# Fitting a helical minibinder to a WYL domain-containing protein

A glutamate sits on a target loop, carrying a negative charge right beside a patch of leucine and isoleucine side chains. This mixed surface belongs to a WYL domain-containing protein from Erysipelotrichales, and the binder facing it has 79 residues. All structures and binding changes here are computational predictions, not laboratory observations.

Target: MQDIRKLDTSADALRNSFDPYAYSKTKMYMYSGEPVAVFLRCHKMILNDVIDQFGQEIILQETKDSDYFIARIYSTETGIMYYAMQYALYCEILEPSELRERVRNNLRKALSVYEKDKA

Starting binder: GPERREELRREGFQAVSEAVARGAVSRLGVEMVVALARYRARQRGESFEDALEAVLSEMSEDELERLLEQAQEALAESQ

The two are predicted to dock like this:
Amino acid sequence: MQDIRKLDTSADALRNSFDPYAYSKTKMYMYSGEPVAVFLRCHKMILNDVIDQFGQEIILQETKDSDYFIARIYSTETGIMYYAMQYALYCEILEPSELRERVRNNLRKALSVYEKDKA
Amino acid sequence: GPERREELRREGFQAVSEAVARGAVSRLGVEMVVALARYRARQRGESFEDALEAVLSEMSEDELERLLEQAQEALAESQ
Repeated sequence: MQDIRKLDTSADALRNSFDPYAYSKTKMYMYSGEPVAVFLRCHKMILNDVIDQFGQEIILQETKDSDYFIARIYSTETGIMYYAMQYALYCEILEPSELRERVRNNLRKALSVYEKDKA
Repeated sequence: GPERREELRREGFQAVSEAVARGAVSRLGVEMVVALARYRARQRGESFEDALEAVLSEMSEDELERLLEQAQEALAESQ
């Protein structure tokens, strides 16, 4: 019974501080953590998608290659990592280098799932 | 300067608006500005024109010059 009473007290505290709009917004992203600035090199075919996903705070810049643009976005590292893996053919993390390296390593592992032991 | 930048902003607004109206958005710089304006309009409940104005107001003189050049190129390529 003490566990039940403790849980009820905790639920009341959470409920009193709960902001449905803020909670819903956090839940939509699925990933907690402080947003960070990330630079993506994106193929122009995903232009609308990257804006739809990250457009609350995005800066776009042209590159010397007219098929690609740079997007500076602001989101959680985990969310950006999954986006970059999902769109790996069209999207490359440039900075931060730590996040770029994590995605690179994950993509290497993913590739090995499709490769036979014979390489 | 400020006067030149404002002139480019006005010309850019007109050229991009015409490019959108004619479906002549074949240049990446034009596509980027249009996509940002459409997103802003949806998020804020603004007209496309008001959102486009806001997007252009944040661009430097050099960015506006390149945008105008690209919009004019896109318009020239359309029938």

That glutamate is Glu62, initially met by Arg66 and Gln70 on the binder's fourth helix. The binder's second helix lays Met32, Ala35, Leu36 and Tyr39 across the patch formed by target Leu47, Ile51 and Leu60, while its Arg42 pairs with target Asp52. Each trial alters the current lead, the best design so far, and is compared with it.

## Alanine 35 to leucine, leucine 36 to phenylalanine

Would these replacements give a better binder?

Result: No, a far worse one is predicted. Binder Ala35 originally rests on target Leu47, and Leu36 on Ile51 and Leu60. With both enlarged, no reliable binding arrangement emerges. Crowding is plausible, though this trial cannot separate the replacements.

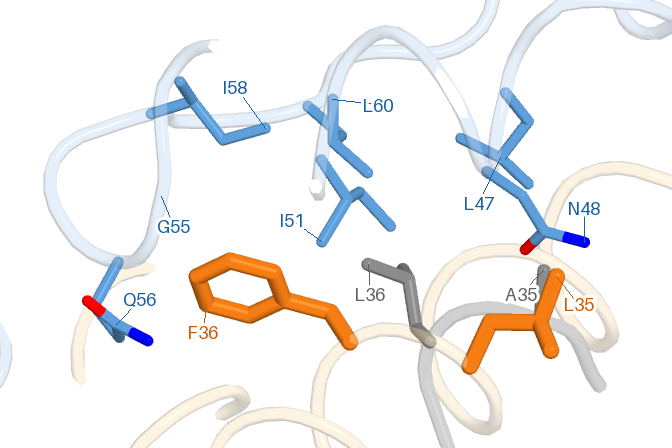
Alanine 35 to leucine and leucine 36 to phenylalanine near target Leu47, Ile51 and Leu60, with old side chains gray, new ones orange and target residues blue. Each close-up shows one of several predicted models, with close polar atoms joined by dashes; the discussion ignores those that don't recur across predictions.

## Arginine 38 to lysine, tyrosine 39 to histidine

Does this pair leave binding intact?

Result: No, it impairs predicted binding. Neither residue at binder position 38 steadily touches the target. His39 keeps tyrosine's contacts with target Ile51 and Gly55 but trades Asp52 for Gln56. The smaller, more polar ring may cover this surface less well, although lysine could share the blame.

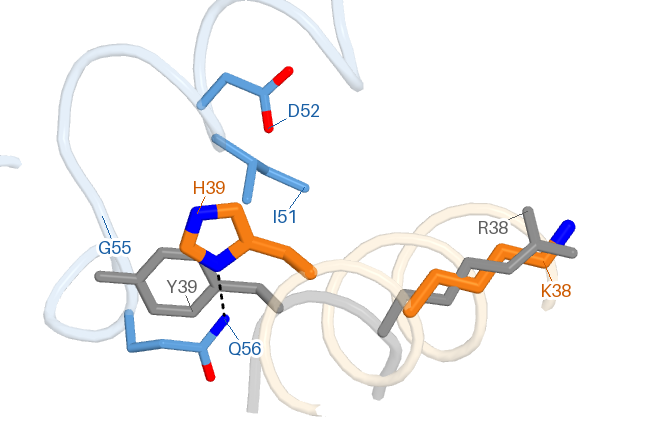
Arginine 38 to lysine and tyrosine 39 to histidine, with target Ile51, Asp52, Gly55 and Gln56.

## Leucine 36 to valine

Is the effect on affinity positive, negative or null?

Result: Negative, in the model. The binder shifts, and Val36 meets target Ile4 instead of Ile51 and Leu60. Valine is still hydrophobic but one carbon shorter, and probably cannot reach as far into the patch.

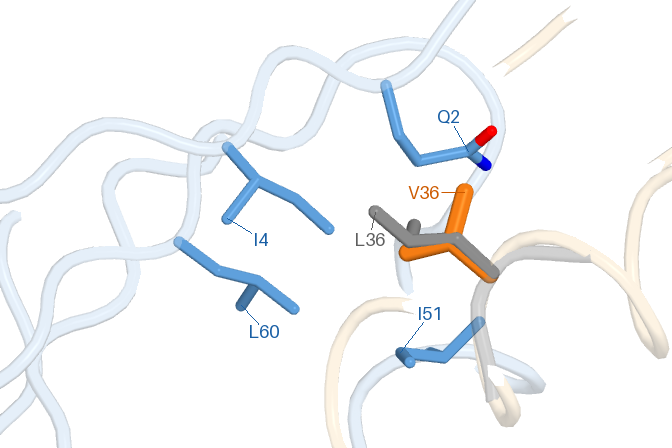
Leucine 36 to valine, old binder overlaid on the new pose, with target Ile4, Ile51 and Leu60.

## Glutamate 31 to methionine

Does this replacement damage binding?

Result: It doesn't; predicted binding is stable. Both side chains only graze target Leu47, so the added hydrophobic surface seems to have little to cover. Binder Leu28 gains contact with target Phe69 without evident benefit, and the lead keeps Glu31.

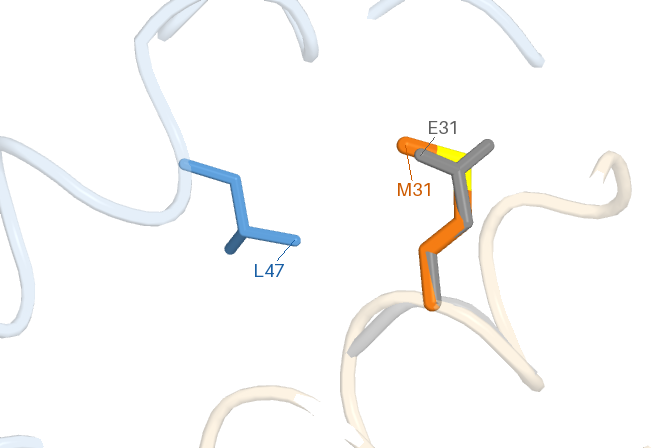
Glutamate 31 to methionine beside target Leu47.

## Glutamate 58 to arginine

Does this charge reversal weaken the interaction?

Result: No, the modelled interaction tightens, and Arg58 joins the current lead. Neither side chain, on the binder's third helix, makes a lasting target contact here, so contacts do not explain the gain. Removing negative charge may help against a site containing several acidic residues.

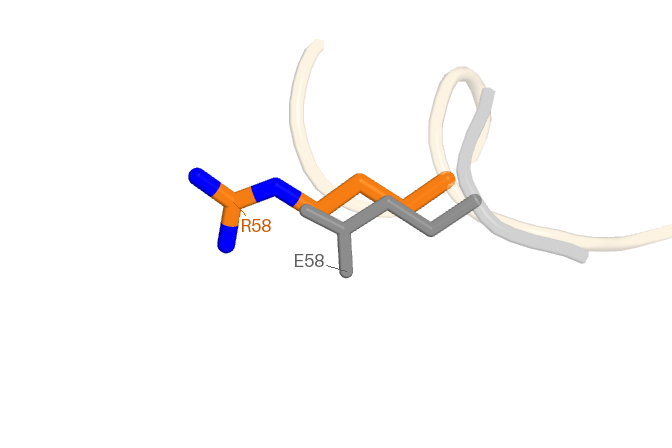
Glutamate 58 to arginine, with no target residue close enough to draw.

## Glycine 29 to leucine, glutamate 63 to alanine

Would these replacements improve on the current lead?

Result: Yes, a better binder is predicted, and both are carried forward. Binder Gly29 only brushes target Glu62, whereas Leu29 settles against it. Position 63 has no regular target contact in either form. The gain comes despite binder Tyr39 leaving target Asp52 and binder Gln70 losing its hydrogen bond to Glu62.

Leucine may add useful packing, and both new residues favor helices, but neither can take sole credit.

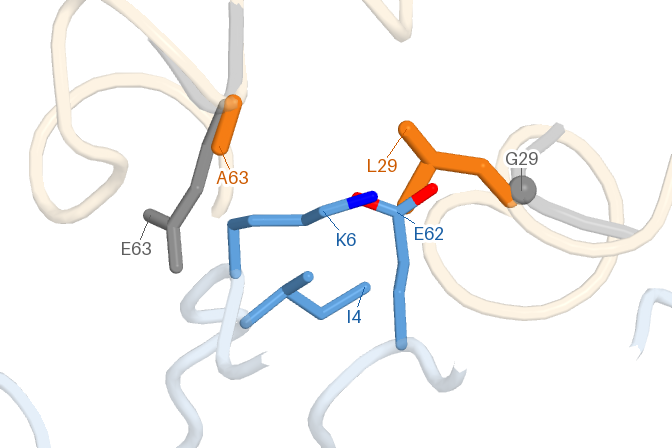
Glycine 29 to leucine and glutamate 63 to alanine, old binder overlaid on the new pose, with target Ile4, Lys6 and Glu62.

## Tyrosine 39 to serine

Does binding survive this replacement intact?

Result: No, predicted binding falls sharply. In the current lead, Tyr39 covers target Ile51 and Gly55 and hydrogen-bonds to the backbone of Gln56. Serine merely skims Ile51, Asp52 and Gln56, and the binder moves. New polar contacts with target Lys44 and Glu62 do not compensate. A hydroxyl apparently needs the ring to carry it into place and supply the packing.

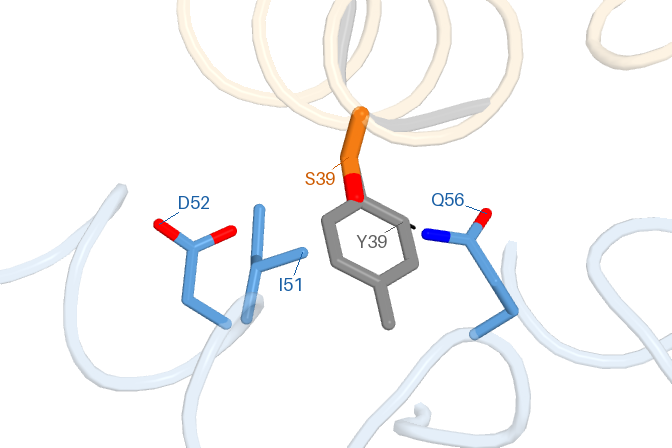
Tyrosine 39 to serine, old binder overlaid on the new pose, with target Ile51, Asp52 and Gln56.

## Valine 55 to asparagine, arginine 66 to aspartate

Is this pair's effect on affinity positive, negative or null?

Result: Strongly negative, by prediction. Binder Arg66 lies against target Glu62 and forms a salt bridge, whereas Asp66 puts like charges together. The binder shifts, and its Leu28 leaves target Lys44. Repulsion is a likely cause, but Asn55, which like valine has no stable target contact, could also disturb the binder's fold.

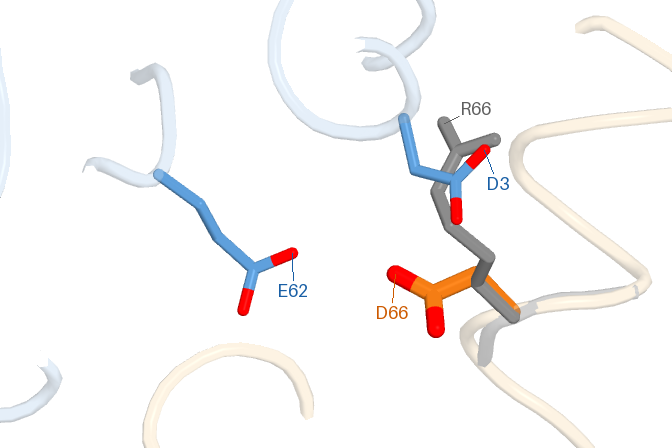
Arginine 66 to aspartate, old binder overlaid on the new pose, with target Asp3 and Glu62.

## Valine 55 to tryptophan

Does this replacement harm binding?

Result: It does; modelled binding suffers badly. Tryptophan gains only a glancing touch on target Ile58, which valine lacks. Meanwhile binder Leu28 loses target Lys44, and binder Tyr39 loses its backbone hydrogen bond to Gln56. The bulky ring may unsettle how the helices present these residues.

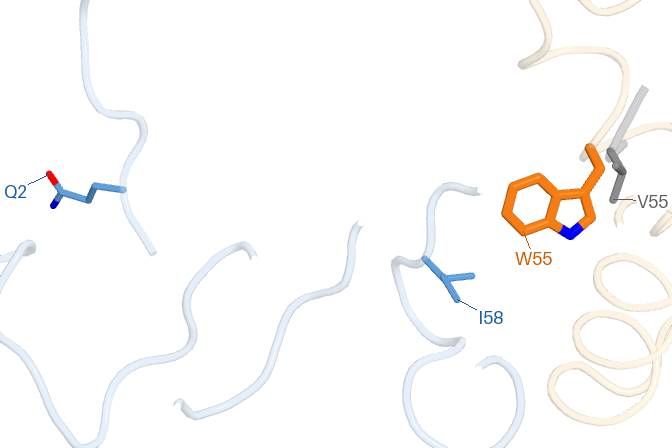
Valine 55 to tryptophan, with target Gln2 and Ile58.

## Leucine 29 to aspartate

Does this replacement weaken the interaction?

Result: Yes, severely, according to the prediction. Binder Leu29 rests against target Glu62, but with aspartate the model finds no convincing bound arrangement. Exchanging a nonpolar side chain for a negative one beside glutamate probably costs packing and adds repulsion.

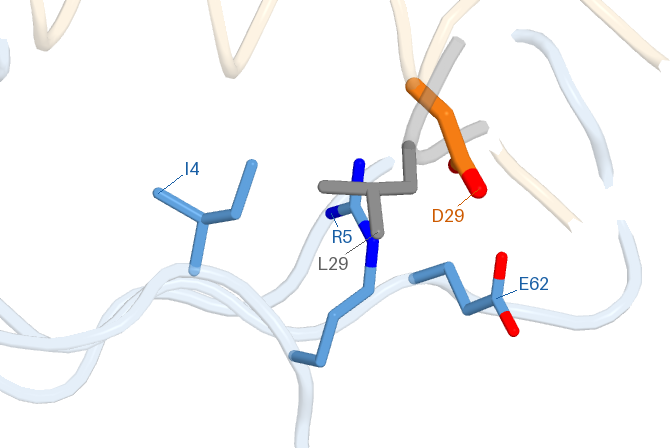
Leucine 29 to aspartate, with target Ile4, Arg5 and Glu62.

## Arginine 42 to leucine, arginine 44 to lysine

Would these replacements make a better binder?

Result: No, a worse one is expected. Binder Leu42 cannot keep arginine's salt bridge to target Asp52, while position 44 stays out of steady contact. The binder shifts, and its Tyr39 regains Asp52 but loses the bond to Gln56's backbone. The missing charge pair is the likelier cause, though it is not tested alone.

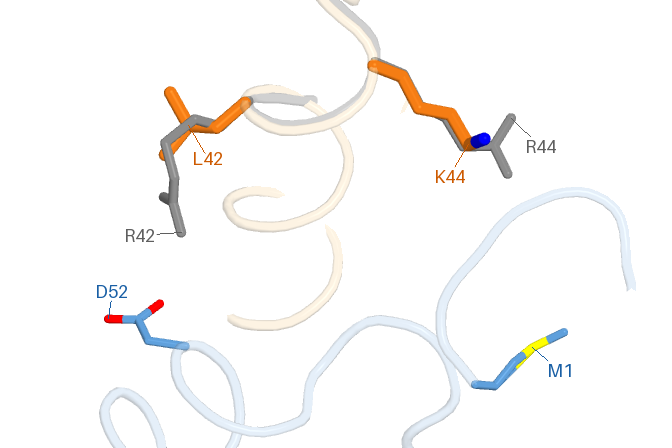
Arginine 42 to leucine and arginine 44 to lysine, with target Met1 and Asp52.

## Leucine 36 to phenylalanine

Does this replacement, on its own, leave binding intact?

Result: No, it greatly impairs predicted binding. Binder Leu36 now nestles among target Ile4, Ile51 and Leu60. Phenylalanine keeps Ile51 and reaches Ile58 but gives up Ile4 and Leu60 as the binder moves. Since valine also fares poorly, this spot appears to select for shape as well as hydrophobicity.

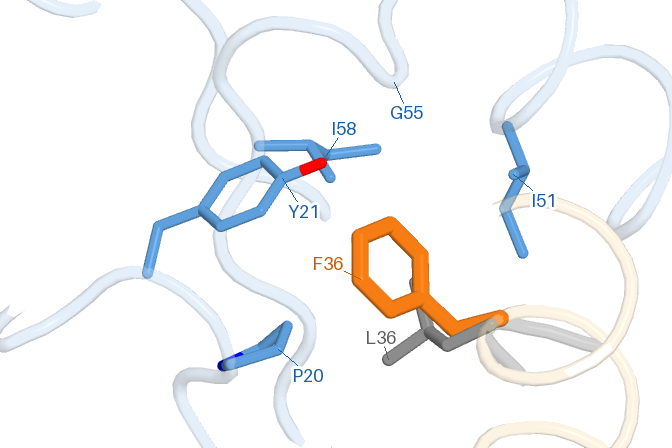
Leucine 36 to phenylalanine, old binder overlaid on the new pose, with target Ile51, Gly55 and Ile58.

## Glutamate 31 to alanine

Is the effect on affinity positive, negative or null?

Result: Null, as modelled, so Glu31 stays. Alanine, like glutamate and methionine, has only marginal contact with target Leu47. Tolerance of such different side chains suggests that this binder position contributes little.

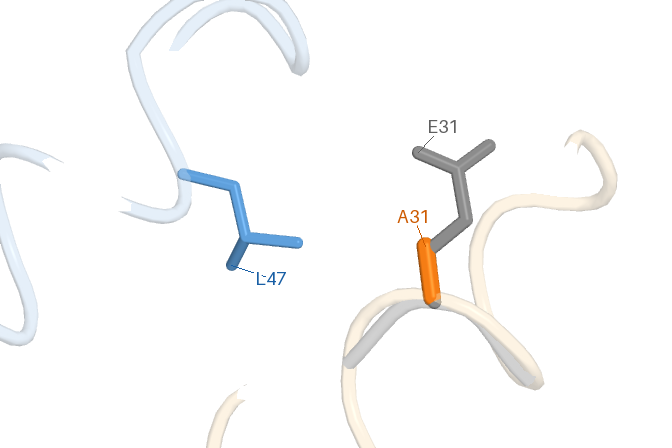
Glutamate 31 to alanine beside target Leu47.

## Leucine 29 to tyrosine

Does this replacement damage binding?

Result: It does; predicted binding drops steeply. Tyrosine still lies against target Glu62, but the binder repositions. Its Leu28 leaves target Lys44, its Arg66 stops packing against Glu62, and its Tyr39 loses the backbone bond to Gln56. New polar links to Lys44 and Glu62 fall short. The ring may simply be too bulky for the space leucine fills.

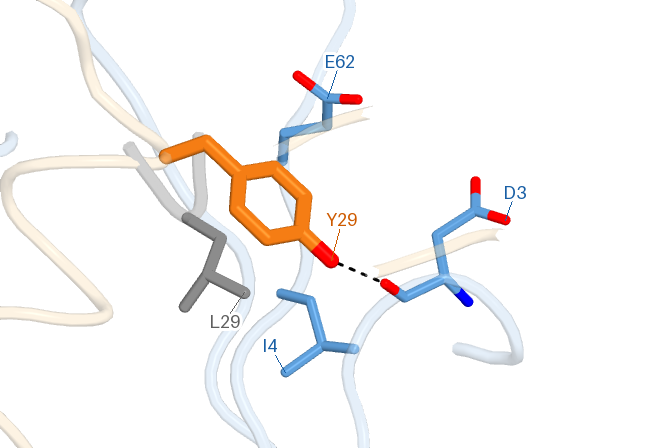
Leucine 29 to tyrosine, with target Asp3, Ile4 and Glu62.

## Glycine 12 to serine, arginine 58 to serine

Does this pair weaken the interaction?

Result: No, the modelled interaction is essentially unaffected, and the lead is unchanged. In the current lead, Arg58 now touches target Asp3 and forms a salt bridge with it. Ser58 contacts target Arg5 instead, while position 12, on the binder's first helix, makes no consistent contact. The binder shifts, and its Tyr39 gains packing on target Asp52 and a hydrogen bond to Gln56, which might offset the lost bridge.

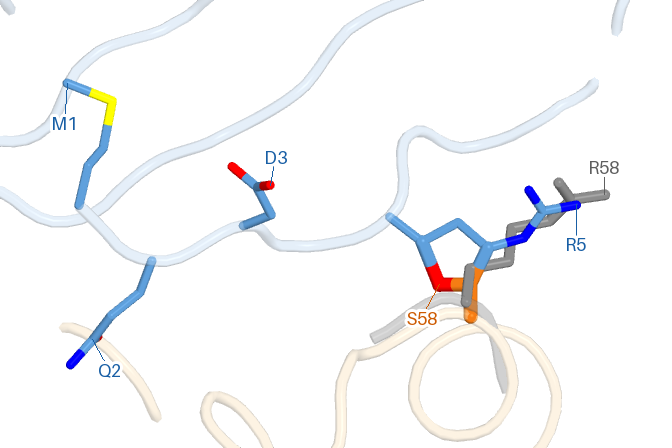
Arginine 58 to serine, with target Gln2, Asp3 and Arg5.

## Arginine 58 to glutamine

Would this replacement give a better binder?

Result: No, an equivalent one is predicted, so Arg58 stays. The binder shifts, and glutamine loses the bridge to target Asp3 without finding a lasting partner. That bridge therefore looks dispensable. The earlier gain at this position may owe more to removing glutamate than to adding arginine.

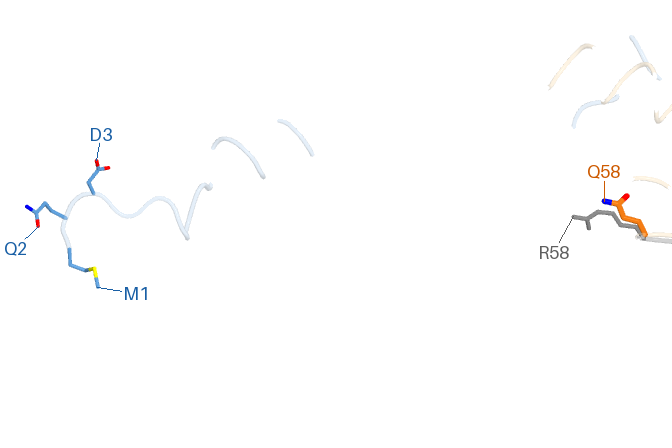
Arginine 58 to glutamine, with target Met1, Gln2 and Asp3.

## Methionine 32 to isoleucine

Does this replacement leave binding intact?

Result: No, it cuts predicted binding heavily. Binder Met32 reaches target Ile4, Leu47, Leu60, Gln61 and Phe69, while isoleucine keeps only Leu47 and Leu60. The binder moves, its Leu29 leaves target Glu62, and its Tyr39 loses the bond to Gln56's backbone. Methionine's long, flexible chain probably follows this surface in a way that branched isoleucine cannot.

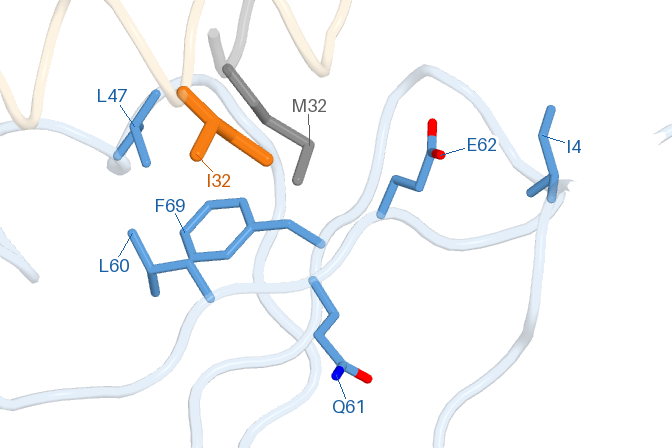
Methionine 32 to isoleucine, with target Ile4, Leu47, Leu60, Gln61 and Phe69.

## The best design

The best design carries glycine 29 to leucine, glutamate 58 to arginine and glutamate 63 to alanine. It is predicted to bind far better than the start, with a confidently modelled interface.

Final binder: GPERREELRREGFQAVSEAVARGAVSRLLVEMVVALARYRARQRGESFEDALEAVLSRMSEDALERLLEQAQEALAESQ

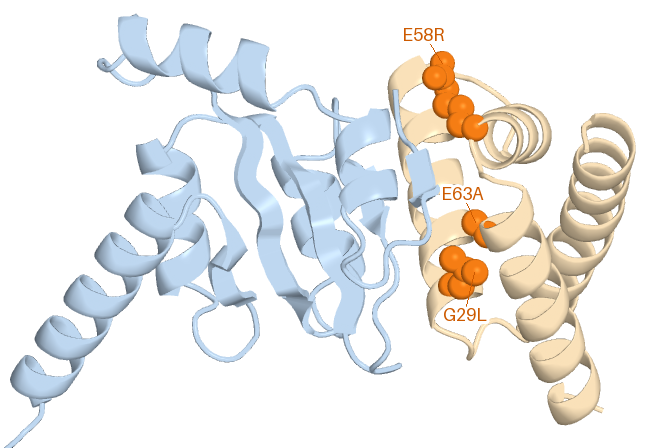
The final complex, target pale blue and binder pale orange, with side chains that differ from the start as orange spheres.

## What this target wants

The predictions favor a closely fitted second helix over target Ile4, Leu47, Ile51 and Leu60. On the binder, that means flexible methionine at 32, leucine at 36, and tyrosine at 39 to cover Ile51 and bond to Gln56's backbone. Leucine at 29 suits the space beside target Glu62. Binder Leu28, Val33, Ala35 and Met59 add packing, though none is tested alone.

Around this core, the predictions favor binder arginines at 42 and 66, facing target Asp52 and Glu62, although that evidence comes from paired replacements. Binder position 31 is tolerant, and position 58 accepts neutral polar residues about as well as arginine.

The predictions argue against negative charge at binder positions 29, 58 and probably 66, bulky rings at 29, 36 and 55, and shorter side chains at 32, 36 and 39. On this surface, extra hydrophobic bulk appears to help only where its shape fits.